Scientist: The target is Metanogen output domain-containing protein, from Chloroflexota bacterium: MAELNIPKVELQEAIQLALATWGQMCDASFQALADRFGAEEAIEILRPHLEKVGEPAPIFAEMMGITGNDATTIASLFCLYEQEVLKVEGKVTEASPDRVVKESYQCPFQSLSPGFCQAFTLVAEGMGKAINPEYKITTTKMMTAGDSHCEWIIEKK

The starting minibinder is: SLSREELVKILAQLITLGFFFFGALLFRRGRDPDEEKRKKFAKLTRDFIEKHAEDYGFPPEVREALFSLL

Folding the sequences together gives this model.
């Protein structure tokens, strides 16, 4: 009796595989740039191109009922995308109009390079700037760099 | 080998497409019963791609294919 063992894959698992694949392609593209110019220069070359991806953030926030223009507004949008699209497991550890701290303990991209996380942070900076340019986003810990968890901070400049 | 400009366009394309098309999942989880948010998000995505198509190197046929997914 010959039978193939064909595993079932649920839709959510297929989406997570697609996210991981997309992350790997982005990381490979970043590494190609970084191999030629160095990681720090690659980030600065990419900055204007990736920050503009955040331009629609105010419209997107409005669509989702996320209102205001302070740190909690910007963080709510980031957390929405992280939680509902990327399925990041994390916790907001500090939240006020001037400052939000978010920890993340599992991420589909956690085995990629630190440079990928820095490049993706440029999109987040663009989103934050589009909502309120008086705030900045800083990625302070990265599992891709060997930290035990990821952390970003949104605060006034 | 690929030029600096080509590498930047490839990464910008990959991040843009992933960000918007995975973001569209927010409207396919059965949480938008009247379809209005889904249509608005598709328009938002189309408008962004059209605005930056030349900067990112999206040829017309690629744009048409992408829009058919929205």

All structures and outcomes here are computed, and none comes from measurement.

Does the binder with V8A+R29S bind less well than the starting design?

Colleague: No, about as well in the predictions, so neither mutation is kept. In helix 1, alanine largely gives up valine's packing against target L33, L46 and H49, but new contacts, including a salt bridge from binder R4 to target E41, may compensate. Loop position 29 has no lasting contact either way.

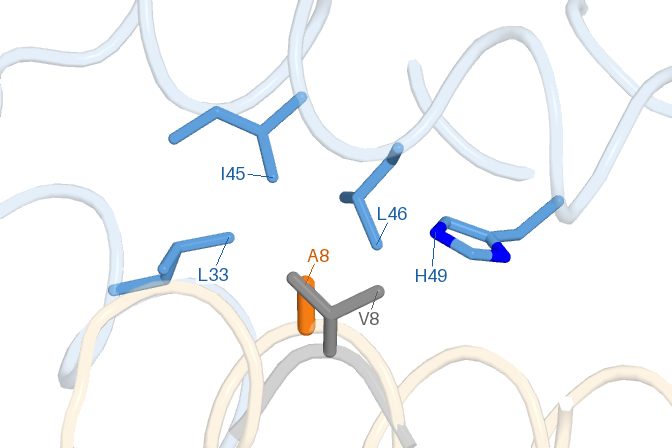
V8A, with the old side chain gray, the new one orange, and target L33, I45, L46 and H49 blue. In every panel, a dashed line is a polar contact in that particular model; only those that persist from model to model count as bonds in the text.

Scientist: Up, down or flat: how does G23S+R29A+F48M affect binding?

Colleague: Predicted binding goes far down. Serine adds a hydrogen bond to target Y81, while the backbone of binder F19 loses its own. In helix 2, methionine gives up the ring's contacts with target K52 and V53. Either could matter; position 29 stays unengaged.

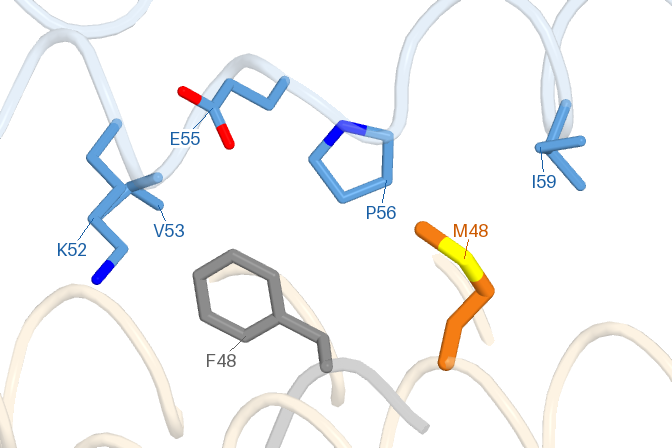
F48M beside target K52, V53, P56 and I59.

Scientist: How does L11F+A12M change affinity?

Colleague: It raises predicted affinity, making this the best design so far. Phenylalanine keeps leucine's contacts with target C26, S29, F30 and L46, adding L50 and a backbone hydrogen bond to S29. Methionine rests against target H49 and L50, which alanine only grazes. Together they probably fill this largely hydrophobic patch better.

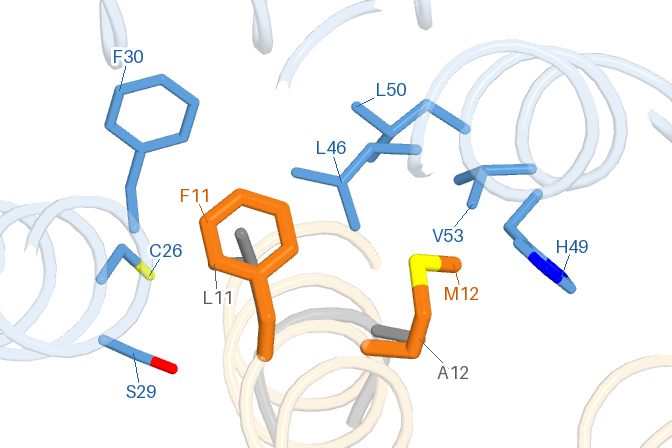
L11F+A12M among target C26, F30, H49 and L50.

Scientist: What do you predict for target engagement with F22I+F41V+F48R?

Colleague: Much weaker engagement is expected. Position 22 loses target A18 and W22, 41 loses target F60, and 48 loses target K52 and V53. The arginine's salt bridge to target E55 apparently cannot replace so much aromatic packing.

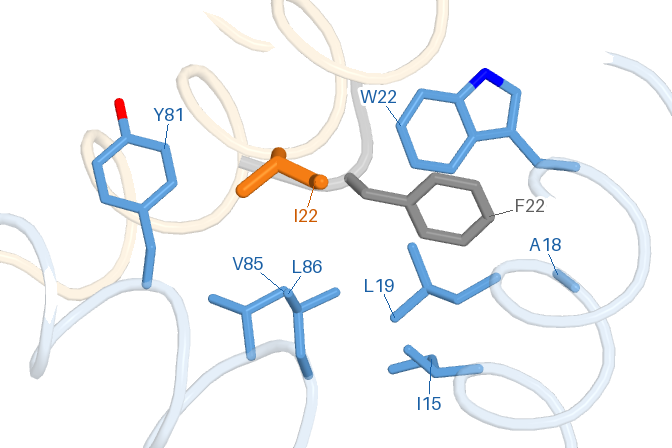
F22I near target A18, L19, W22 and Y81.

Scientist: How would binding shift with R4E+F19K?

Colleague: It is predicted to weaken. Glutamate still lies against target F37 and I45, but lysine loses the ring's packing with target V53, Y81, F120 and V123. A charged side chain probably suits that hydrophobic pocket poorly.

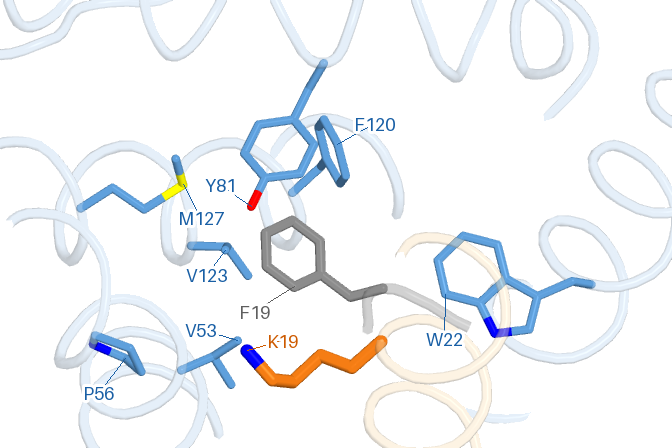
F19K with target V53, Y81, F120 and V123.

Scientist: Does I10A+F19Y+H52Y bind less well than the best design so far?

Colleague: No, it is predicted to bind better, and all three mutations are carried forward. Binder Y19 keeps a ring against target V53, Y81 and V123, exchanging F120 for M127. Binder Y52 preserves histidine's packing on target K52 and hydrogen bond to E55, while position 10 still only brushes target S29. Such similar contacts don't explain the gain.

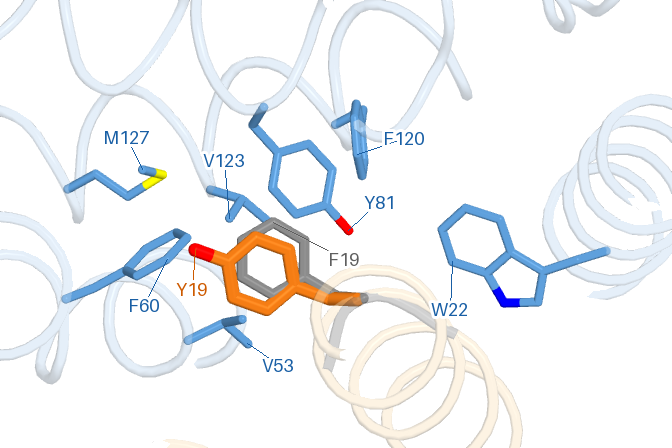
F19Y amid target V53, Y81, F120, V123 and M127.

Scientist: Is binding up, down or flat with R4K+T45N+P60E?

Colleague: Sharply down, as modelled. Lysine retains contact with target F37 and I45, and binder positions 45 and 60 stay off the interface. Yet binder Y19 loses its hydrogen bond to target Y81, so the effect may be indirect, through the binder's shape.

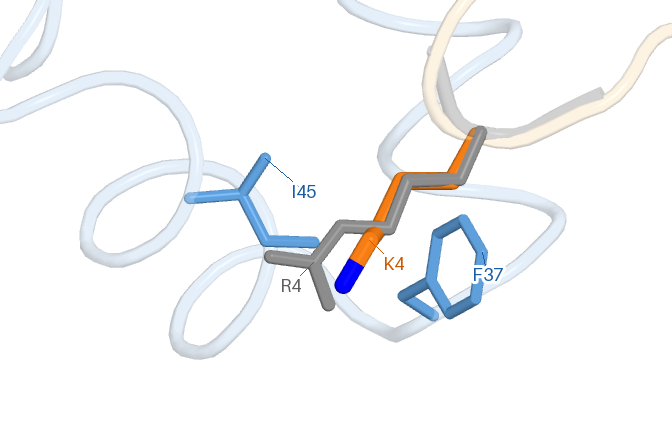
R4K next to target F37 and I45.

Scientist: What does I15F+F22M+F48E do to affinity?

Colleague: It greatly lowers computed affinity. Binder F15 and M22 both reach new target residues, including F120, but binder Y19 loses target Y81. Glutamate also abandons the ring's packing against target K52 and V53. The new contacts may come at the expense of more useful ones.

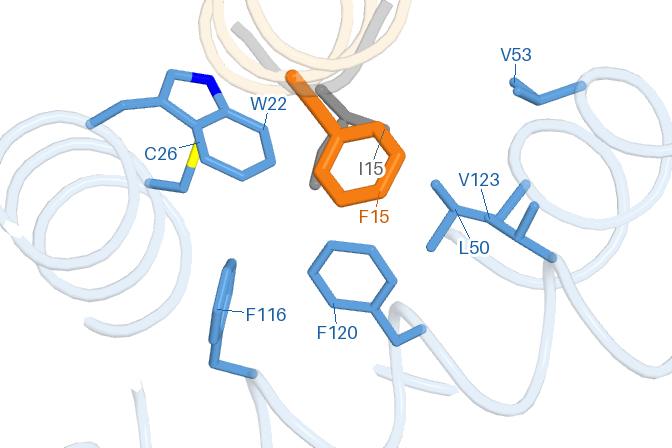
I15F among target W22, C26, L50 and F120.

Scientist: What is the consequence of F11L+I15Y+L26V for engagement?

Colleague: Far weaker engagement is predicted. Tyrosine extends to target W22, F120 and V123, possibly burying its hydroxyl at a cost. Meanwhile, leucine loses target L50 and the bond to S29, and the shorter valine loses target F60 and L80.

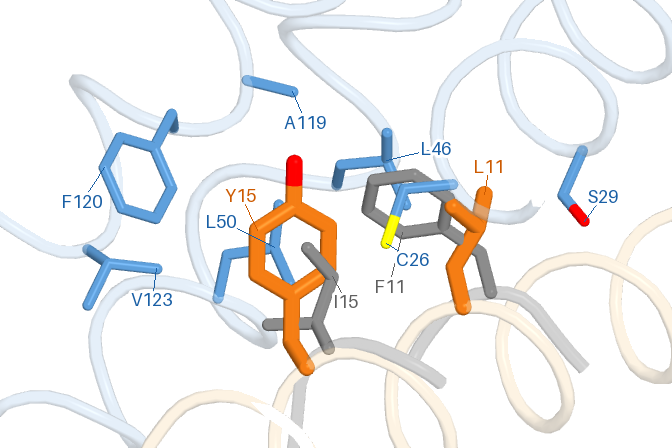
F11L+I15Y with target C26, S29, L50 and F120.

Scientist: How would binding shift if the binder took on F22G+L25I+L44F?

Colleague: It is expected to weaken greatly. Glycine removes the ring lying against target A18, L19 and W22, and may loosen helix 1. Position 25 moves from target I15 to V85, while phenylalanine at 44 keeps leucine's target partners, P56, I59 and F60.

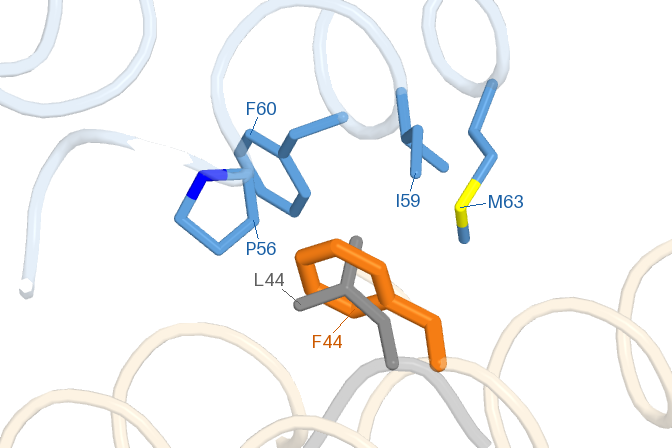
L44F beside target P56, I59, F60 and M63.

Scientist: Does the R4E+F22G+G23L candidate bind less well than the best design so far?

Colleague: Yes, far less well by prediction. Position 4 keeps its contacts, and leucine at 23 gains packing against target F60 and Y81. That apparently cannot offset losing the ring at 22, and bulk at 23 may itself be unwelcome.

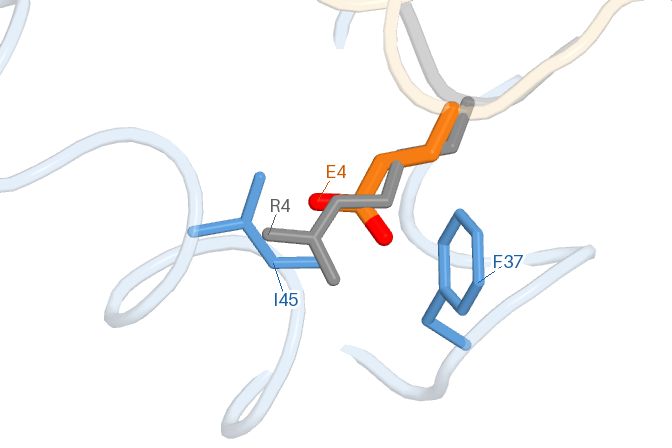
R4E alongside target F37 and I45.

Scientist: Up, down or flat for Y19K+F22G+F48E?

Colleague: Steeply down in the predictions. Lysine trades the pocket packing for a hydrogen bond to the backbone of target V53, glycine merely skims target V85, and glutamate touches target P56 instead of K52 and V53. Losing these rings probably leaves much hydrophobic surface uncovered.

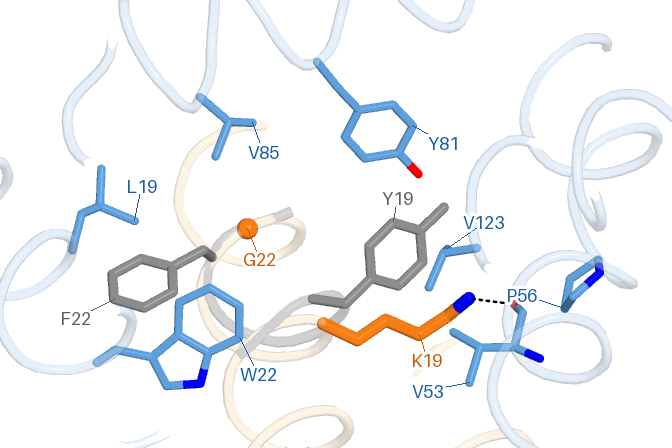
Y19K+F22G near target L19, W22, V53 and Y81.

Scientist: How does M12I+K37R+K51L alter affinity?

Colleague: Predicted affinity falls a long way. Isoleucine keeps methionine's target partners, H49 and L50, and arginine replaces packing on target M63 with a hydrogen bond to its backbone. Leucine removes the salt bridge to target E55, a plausible cost, though this candidate doesn't isolate it.

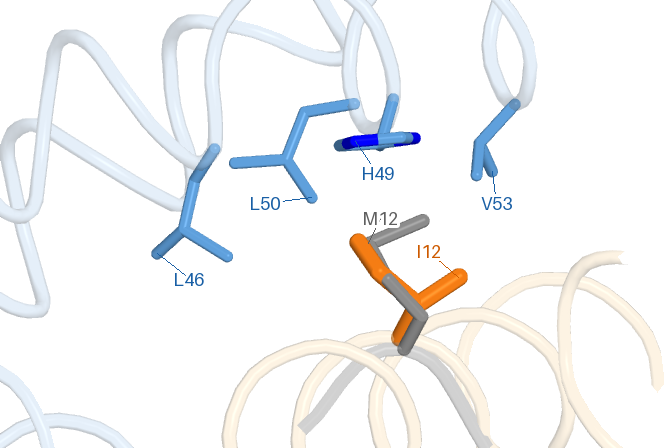
M12I with target L46, H49, L50 and V53.

Scientist: What should S1Q+A10H+Y19V do to engagement?

Colleague: Weaken it, according to the predictions. Glutamine gains packing on target R36, and position 10 remains peripheral. Valine retains target V53 and the backbone bond to Y81 but no longer packs against Y81, V123 or M127, suggesting that this pocket needs size as well as hydrophobicity.

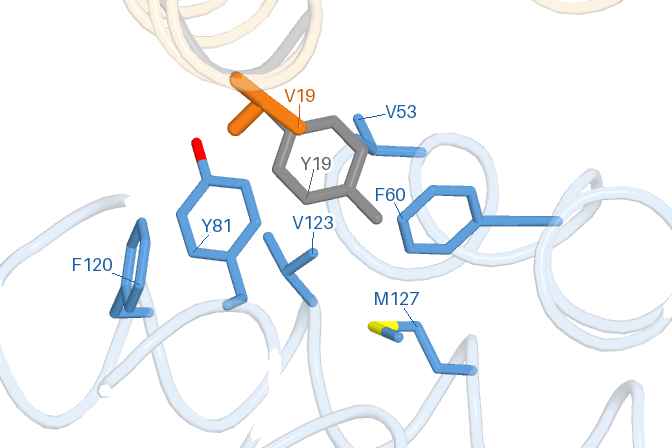
Y19V amid target V53, Y81, V123 and M127.

Scientist: Would binding shift with S1H+R4K?

Colleague: Hardly any shift is predicted, so the best design so far stands. Histidine hydrogen-bonds to target R36, which serine scarcely reaches, and lysine packs like arginine against target F37 and I45. This tolerance points toward T45N or P60E in the earlier R4K candidate's drop.

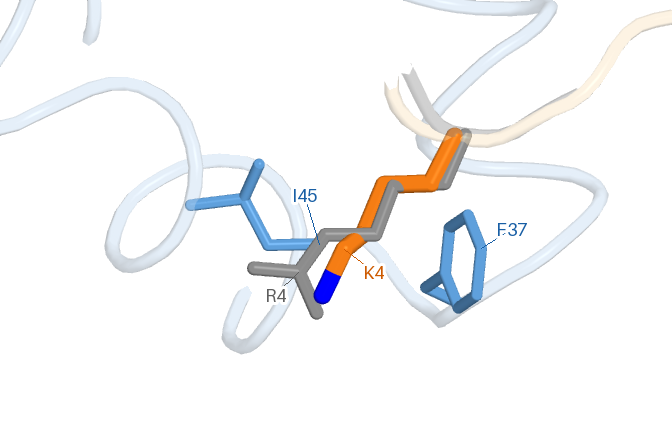
R4K beside target F37 and I45.

Scientist: Does G23N+F48E bind less well than the best design so far?

Colleague: Yes, modelled binding is much weaker. Like serine earlier, asparagine hydrogen-bonds to target Y81 while the binder's backbone at 19 lets go of it, so glycine may leave useful room. Glutamate again forfeits target K52 and V53, and the two effects can't be separated.

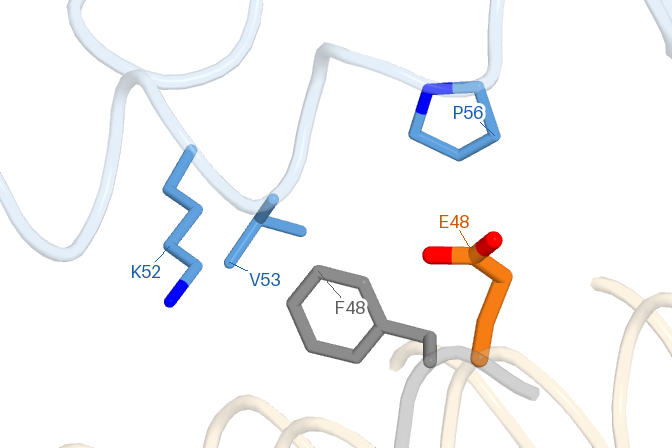
F48E near target K52, V53 and P56.

Scientist: Does L14F+Y19R send binding up or down, or leave it flat?

Colleague: Down, as computed. Position 14 keeps target M25 and its backbone bond to W22, swapping C26 for S29. Arginine hydrogen-bonds to the backbone of target V53 but loses tyrosine's packing, again suggesting that charge is a poor substitute for a ring here.

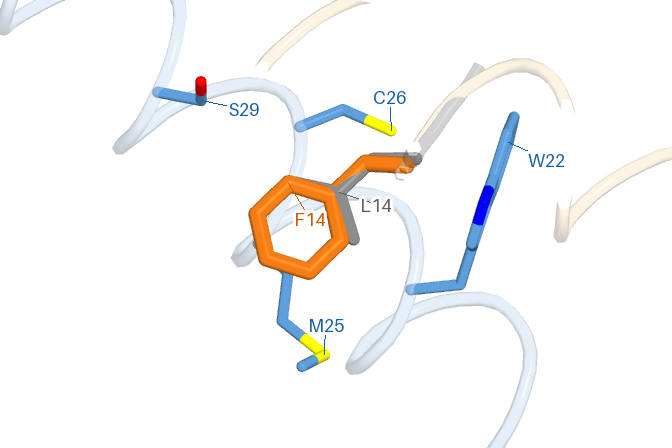
L14F with target W22, M25, C26 and S29.

Scientist: How does affinity respond to I15Q+F20L+R29K?

Colleague: A large fall is predicted. Polar glutamine loses target C26, leucine loses target P56, and binder Y19 separates from target Y81. Position 29 no longer sits near the like charge of target K87, but the lost packing seems to outweigh any relief.

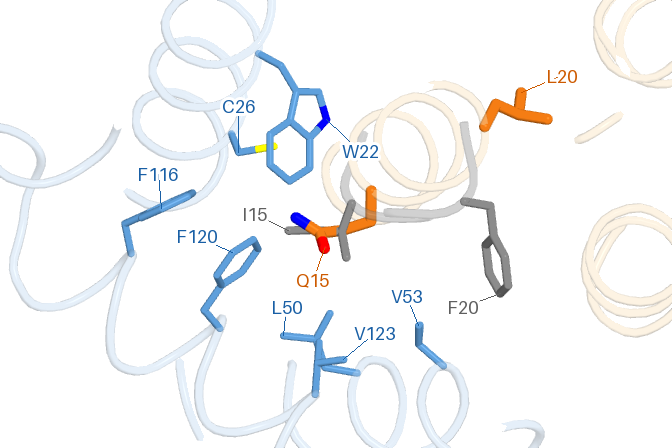
I15Q+F20L with target W22, C26, L50 and V53.

Scientist: What is your prediction for engagement with M12L+Y19D?

Colleague: Much weaker engagement is expected. Leucine preserves contact with target H49 and L50. Aspartate adds a hydrogen bond to target Y81 but sheds the ring's packing against V53, Y81, V123 and M127, probably a poor trade in nonpolar surroundings.

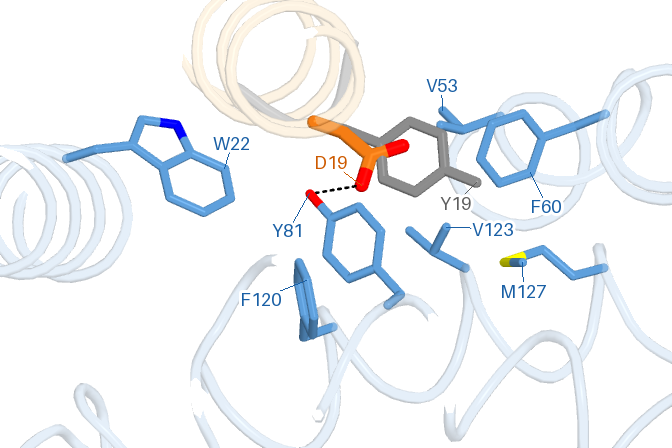
Y19D among target V53, Y81, V123 and M127.

Scientist: Which design is best overall?

Colleague: The one carrying I10A+L11F+A12M+F19Y+H52Y, with a confidently modelled interface and far better predicted binding than the start: SLSREELVKAFMQLITLGYFFFGALLFRRGRDPDEEKRKKFAKLTRDFIEKYAEDYGFPPEVREALFSLL

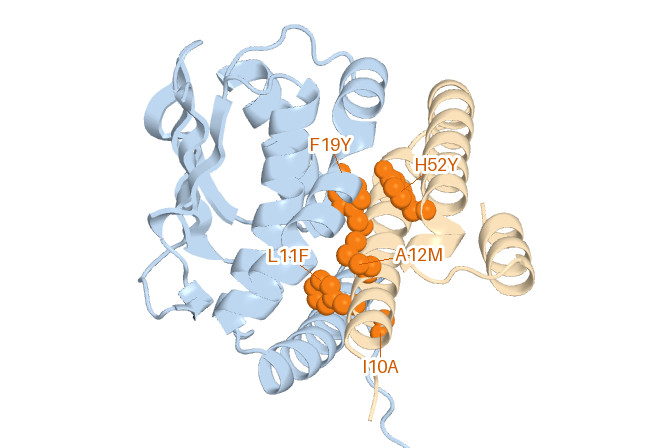
The final complex, with the target pale blue, the binder pale orange and side chains that differ from the start as orange spheres.

Scientist: What does this target want from a binder?

Colleague: The predictions favor a broad hydrophobic face on helix 1. That means phenylalanine at 11 paired with methionine at 12 around target L50, isoleucine at 15 against target C26, an aromatic ring at 19 with its backbone bonded to target Y81, and phenylalanine at 22 against target A18, L19 and W22. On helix 2, they favor keeping F41 and L44 against target F60, F48 against target K52 and V53, and K51 and Y52 as polar partners for target E55.

They disfavor candidates with a charged or small residue at 19, no ring at 22 or 48, a side chain at 23, or an aromatic or polar replacement at 15. Because the mutations come in groups, each preference is an inference. Overall, the predictions favor preserving fitted hydrophobic packing over trading it for an extra hydrogen bond or salt bridge.